Student: The target is a retrovirus-related Pol polyprotein from the gastropod transposon opus, possibly just one domain of it.

Its sequence: MSQPQGESIQALLAALTSQLQSMTVQPNISAVSLKLPEFWTTSPEVWFARVEAQFGTKNISTDKTKYDYVVSALDVKTAEEVQDVLVNPPDANKYSVLKRALLKAFGKS

The starting minibinder, our first template: NEEKKKRQKEILEQLRTLRKDLNQKQKEFERKLQEAEDAGDEDEAAQAFLSMHNYYIRQLFKLRKIAEKAKAQ

Co-folded model of the target and the binder:
Amino acid sequence: MSQPQGESIQALLAALTSQLQSMTVQPNISAVSLKLPEFWTTSPEVWFARVEAQFGTKNISTDKTKYDYVVSALDVKTAEEVQDVLVNPPDANKYSVLKRALLKAFGKS
Amino acid sequence: NEEKKKRQKEILEQLRTLRKDLNQKQKEFERKLQEAEDAGDEDEAAQAFLSMHNYYIRQLFKLRKIAEKAKAQ
Repeated sequence: MSQPQGESIQALLAALTSQLQSMTVQPNISAVSLKLPEFWTTSPEVWFARVEAQFGTKNISTDKTKYDYVVSALDVKTAEEVQDVLVNPPDANKYSVLKRALLKAFGKS
Repeated sequence: NEEKKKRQKEILEQLRTLRKDLNQKQKEFERKLQEAEDAGDEDEAAQAFLSMHNYYIRQLFKLRKIAEKAKAQ
């Protein structure tokens, strides 16, 4: 059995980029009981107020679950502004750290 | 030169590792989602799906950093 030899960096980058981009488009997700509106870069405080009300209505209180919901609501450009929290999330308080980072990046000072 | 050649080897290995991790995680996600759906556990299904979506976003950022490193001289 033979395998391709001499894979190029550019070929791998193109294939993986295409694969990951198709998987990170915010899909219509029927498997989740709650779907948040896309993050409002111009009104992040209002967005969080709405999101936290939805968490309360659906009894969503787990730190990891709240974090994951917020990440799912970010487009790629918005996620770039907080990528350090996404790539290297803290072990605890993931939601509050992400919320603080988003408010810092997009909130009114 | 030898530094550029070494860096290209490191980048290629990072991409191969990322591809391997992607394939493993995709299989793990499919298994977890199927198990949650079979059990009728909506919370477990949501956690599996959201965790996988978050994982894909993290890998996209890692890939973009690797691409910038490969493009920079």

What is the site like?

Tutor: The binder's two helices meet a greasy target helix running from Ile9 to Thr24, and a more polar helical surface from Lys64 to Val87. All structures and binding changes here are computed predictions, not observations.

Student: Take L22I/K65R. Binder Leu22 rests on target Leu20, while Lys65 grazes target Gln83.

Tutor: The pair is predicted to be neutral, so the template stands. Ile22 keeps Leu20, probably an equivalent hydrophobic fit, and Arg65 only brushes its neighbours.

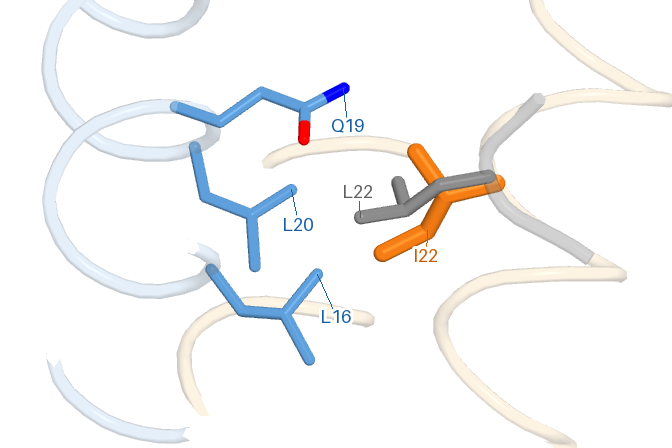
L22I beside Leu16, Gln19 and Leu20, with the old side chain gray, the new one orange and target residues blue. Only one of the repeated predictions is pictured each time, with dashes for its possible hydrogen bonds; some don't hold up in repeat predictions, and the text doesn't count them.

Student: And L12F/K65E? Binder Leu12 touches target Ile9, and Lys65 skims Gln83.

Tutor: No change in affinity is expected, and neither is kept. Phe12 adds the target's Glu7 and Leu12, but binder Arg16 loses its salt bridge to Glu7, perhaps offsetting that. Glu65 stays peripheral.

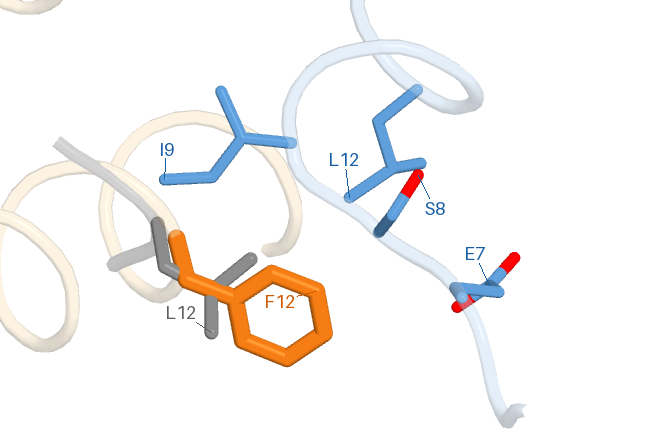
L12F with target Glu7, Ile9 and Leu12.

Student: What about R19L/A46K? Binder Arg19 pairs with target Glu7 and lies against Leu12 and Leu16; Ala46 meets target Val32.

Tutor: This design underperforms in silico and is dropped. It has no reliable placement. Leucine cannot form the salt bridge, and lysine may crowd Val32; either could be responsible.

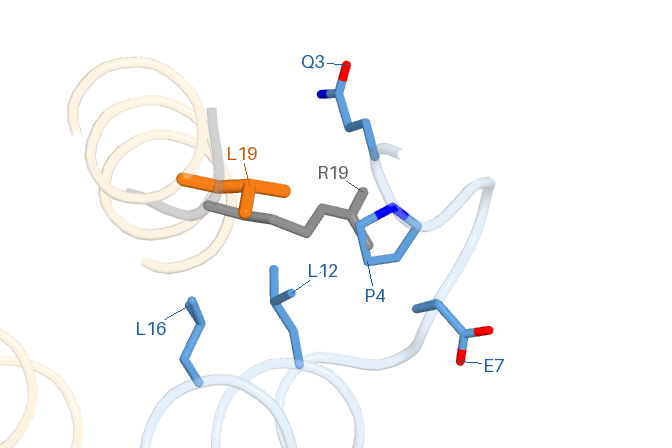
R19L near target Glu7, Leu12 and Leu16.

Student: In A45I/A67L, binder Ala45 is just within reach of target Ala31, and Ala67 sits against Leu13.

Tutor: That is predicted to be deleterious, so the alanines stay. The binding geometry is uncertain, but one or both larger side chains may lack room.

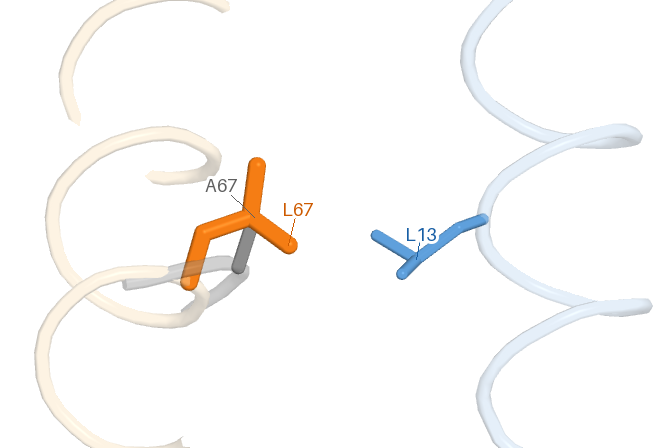
A67L beside target Leu13.

Student: How about Q26N/R58F? Binder Gln26 brushes target Gln19 and Met23, while Arg58 lies along Leu86 and Val87.

Tutor: It comes out level in silico and is not adopted. Asn26 remains marginal, and Phe58 touches only Leu86. The ring may roughly replace the packing of arginine's long hydrocarbon stem.

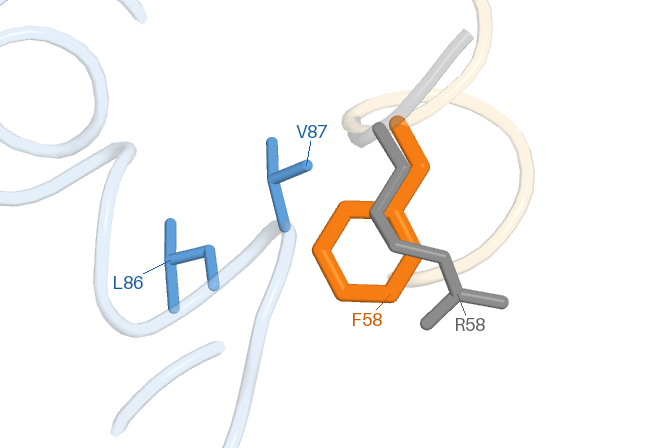
R58F with target Leu86 and Val87.

Student: Consider F49L/F61M. Binder Phe49 contacts target Pro27 and Ile29; Phe61 spans Val76, Ala79, Glu80, Gln83 and Val87.

Tutor: The prediction is neutral, leaving the template alone. Leu49 has no lasting contact, while Met61 retains Ala79, Glu80 and Gln83. Apparently neither ring is essential, and flexible, nonpolar methionine can stand in at 61.

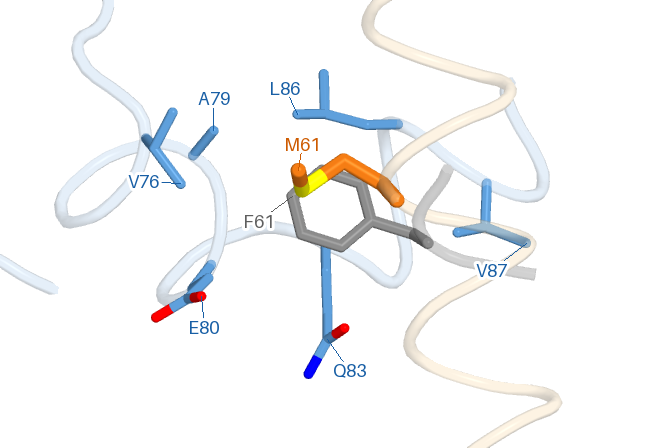
F61M among target Val76, Ala79, Glu80, Gln83 and Val87.

Student: What of L50N/H53Y? Binder Leu50 leans on target Asp68 and Tyr69, and His53 on Ser72.

Tutor: This is expected to enhance affinity greatly, and it becomes the template. Asn50 keeps those neighbours and hydrogen-bonds to Ser72. Tyr53 packs against target Thr24, Val71 and Ser72 and hydrogen-bonds to the backbones of Thr24 and Leu74. An amide probably suits this polar patch, while tyrosine ties together both parts of the site, though their shares of the gain cannot be separated.

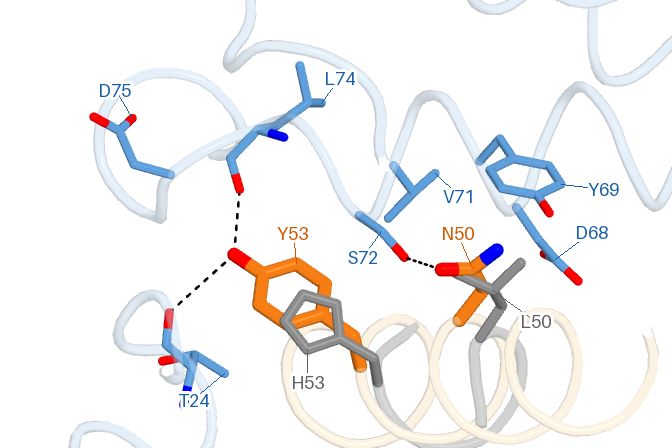
L50N/H53Y with target Thr24, Asp68, Tyr69, Val71, Ser72 and Leu74.

Student: Then Y53R/N54T replaces that tyrosine, along with binder Asn54, which hydrogen-bonds to target Asp68 and touches Val71.

Tutor: Affinity is expected to hold steady, and the template stays. Arg53 bonds to the backbones of Thr24, Ser72 and Leu74, suggesting that reach and hydrogen-bond donation matter more than a ring. Thr54 preserves asparagine's contacts and adds target Tyr67.

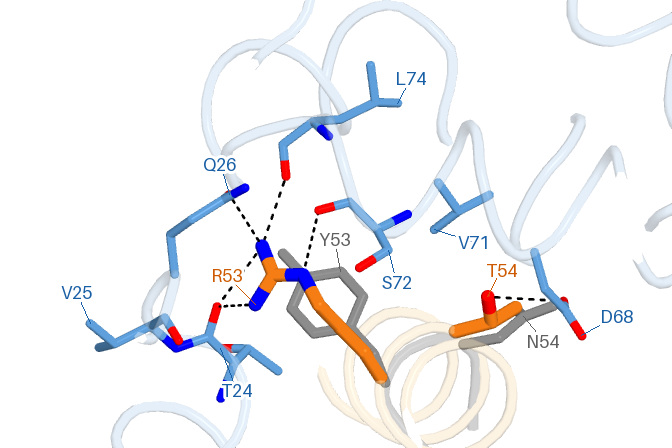
Y53R/N54T with target Thr24, Asp68, Val71, Ser72 and Leu74.

Student: And R58F/R64Y? Binder Arg58 now bonds to the backbones of target Leu86 and Val87, and Arg64 forms a salt bridge with Glu80.

Tutor: It underperforms badly in silico, with no dependable binding arrangement, and is discarded. Since R58F is tolerated on the earlier template, suspicion falls on losing the Glu80 bridge, but Arg58's backbone bonds could now matter too.

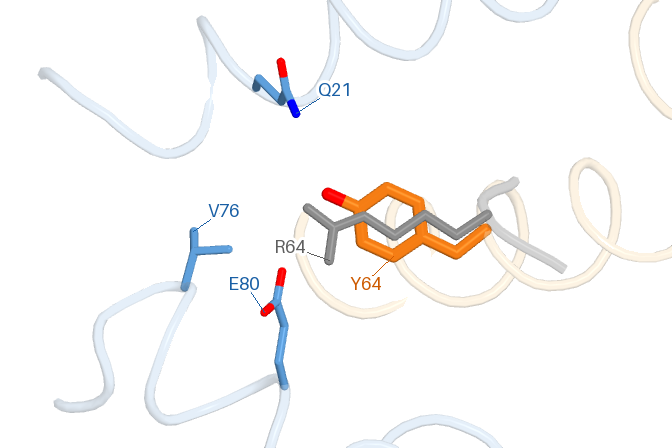
R64Y near target Gln21, Val76 and Glu80.

Student: What happens with L12E/Y53F? Binder Leu12 rests on target Ile9, and Tyr53 links the Thr24 and Leu74 backbones.

Tutor: A large drop in affinity is expected, so both are rejected. The modelled complex is too uncertain to read. Phenylalanine lacks the hydrogen-bonding ability tyrosine and arginine share, while glutamate puts charge on a greasy patch; both may contribute.

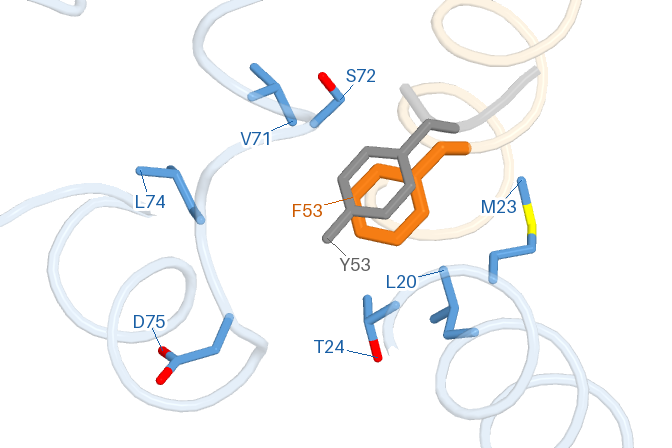
Y53F amid target Thr24, Val71, Ser72 and Leu74.

Student: In Q59I/F61K, binder Gln59 adjoins target Leu20, and Phe61 covers Ala79, Glu80, Gln83 and Val87.

Tutor: The pair is predicted to be strongly deleterious and is set aside. No convincing docking emerges. Unlike methionine, lysine may bury a charge at 61, although branched Ile59 could also fit poorly.

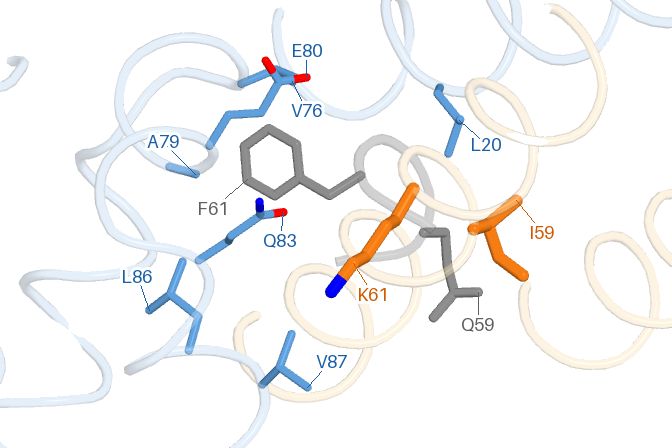
Q59I/F61K with target Leu20, Ala79, Glu80, Gln83 and Val87.

Student: How does R7K/Q47N/K65R fare? None of those binder residues holds a lasting contact in this template.

Tutor: It outperforms the template in silico and replaces it. Arg65 hydrogen-bonds to target Gln83, forms a salt bridge with Asp84 and lies against Val87. Lys7 stays clear, and Asn47 grazes target Thr65. Arginine's branched, charged tip is the likeliest explanation, but it is not isolated, and the earlier design containing it is neutral.

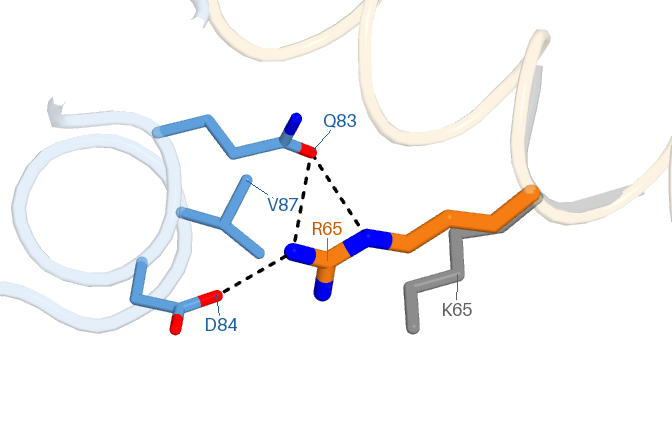
K65R with target Gln83, Asp84 and Val87.

Student: Take L15W/F61H. Binder Leu15 nestles among target Ile9, Leu12, Leu13 and Leu16; Phe61 meets Ala79, Glu80, Gln83 and Leu86.

Tutor: This is expected to reduce affinity sharply, and the template stands. Without a trustworthy structure, I can only infer that tryptophan overfills its niche, histidine is too polar, or both.

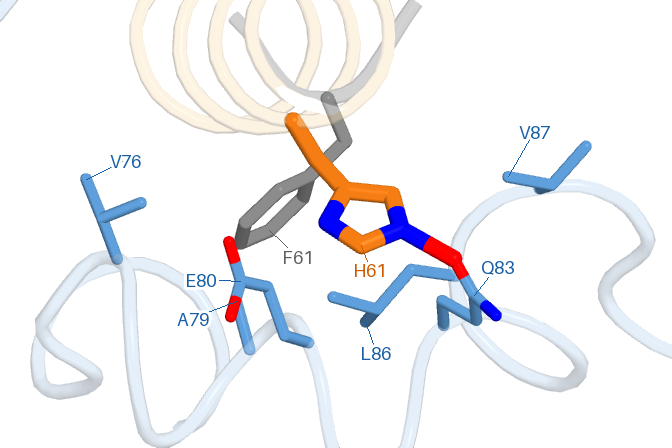
F61H among target Ala79, Glu80, Gln83 and Leu86.

Student: What about N54T/I57L? Binder Asn54 engages target Asp68 and Val71, and Ile57 touches Val76 and Ala79.

Tutor: The pair is predicted to be beneficial and is carried forward. Thr54 keeps both partners, Leu57 additionally reaches target Thr24 and Leu86, and binder Ser51 gains hydrogen bonds to target Lys64 and Asp68. Leucine may fill the space better, though neither change is tested alone.

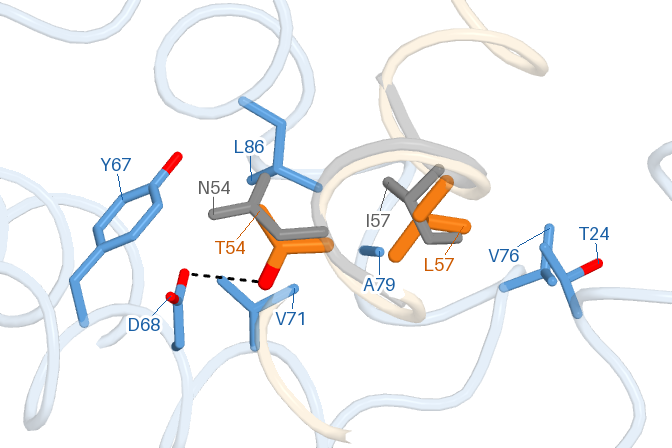
N54T/I57L with target Thr24, Asp68, Val71, Val76, Ala79 and Leu86.

Student: And Q8E/L63F? Binder Gln8 touches target Ile9, while Leu63 sits among Leu13, Leu16, Thr17 and Leu20.

Tutor: In silico it matches the template, which is retained. Both new residues keep the same partners, but binder Tyr56 and Gln59 lose Leu20, and Arg16 loses Glu7. The ring seems to fit without improving overall packing.

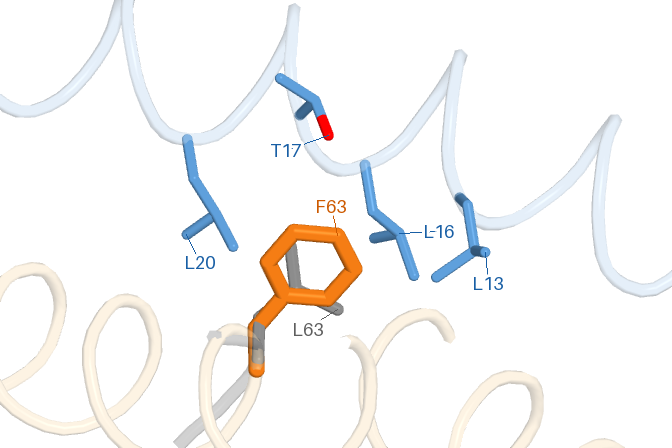
L63F against target Leu13, Leu16, Thr17 and Leu20.

Student: What of Y56E/L57I? Binder Tyr56 covers target Leu20 and Met23; Leu57 contacts Thr24, Val76, Ala79 and Leu86.

Tutor: They are predicted to be neutral and are not kept. Glu56 retains only Met23, and Ile57 only Val76 and Ala79. The contacts don't explain why this costs nothing evident, and the result cautions against crediting Leu57 alone for the earlier gain.

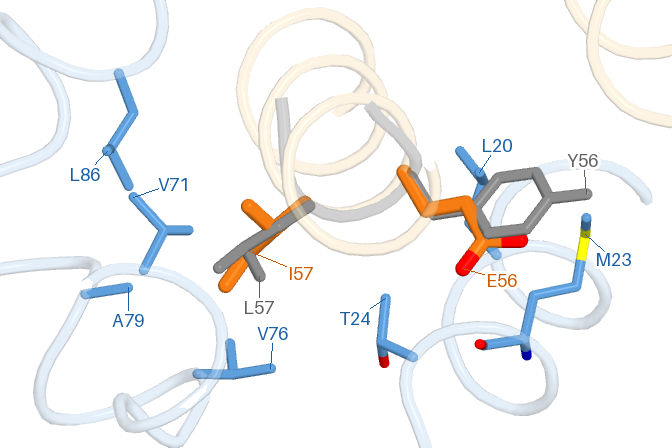
Y56E/L57I with target Leu20, Met23, Thr24, Val76, Ala79 and Leu86.

Student: Which design is best overall?

Tutor: The one carrying R7K/Q47N/L50N/H53Y/N54T/I57L/K65R. It far outperforms the start in silico, with a confidently modelled interface.

Its sequence: NEEKKKKQKEILEQLRTLRKDLNQKQKEFERKLQEAEDAGDEDEAANAFNSMYTYYLRQLFKLRRIAEKAKAQ

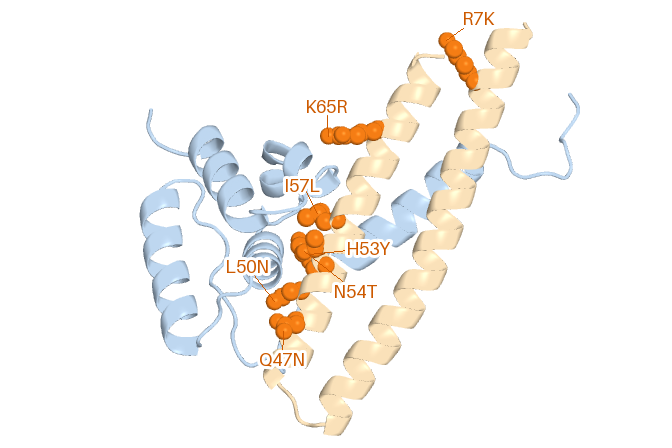
The whole final complex, with the target pale blue, the binder pale orange and side chains that differ from the start as orange spheres.

Student: So what does this target want from a binder?

Tutor: The predictions favor hydrophobic side chains at binder positions 12, 15, 60 and 63 against the target's leucine-rich helix. They also favor leucine or isoleucine at 57 and phenylalanine or methionine at 61, around target Val76 and Ala79.

The polar surface calls for hydrogen bonds: asparagine at binder 50 for target Ser72, threonine or asparagine at 54 for Asp68, and a long donor, tyrosine or arginine, at 53 for the Thr24 and Leu74 backbones. Binder arginines at 19, 64 and 65 complement target Glu7, Glu80 and Asp84.

The warnings are tentative because each comes from paired changes. The predictions disfavor removing the donor at binder 53 or the salt bridges at 19 and 64, placing charged or polar residues at 12 or 61, and adding bulk at 15, 45, 46 or 67.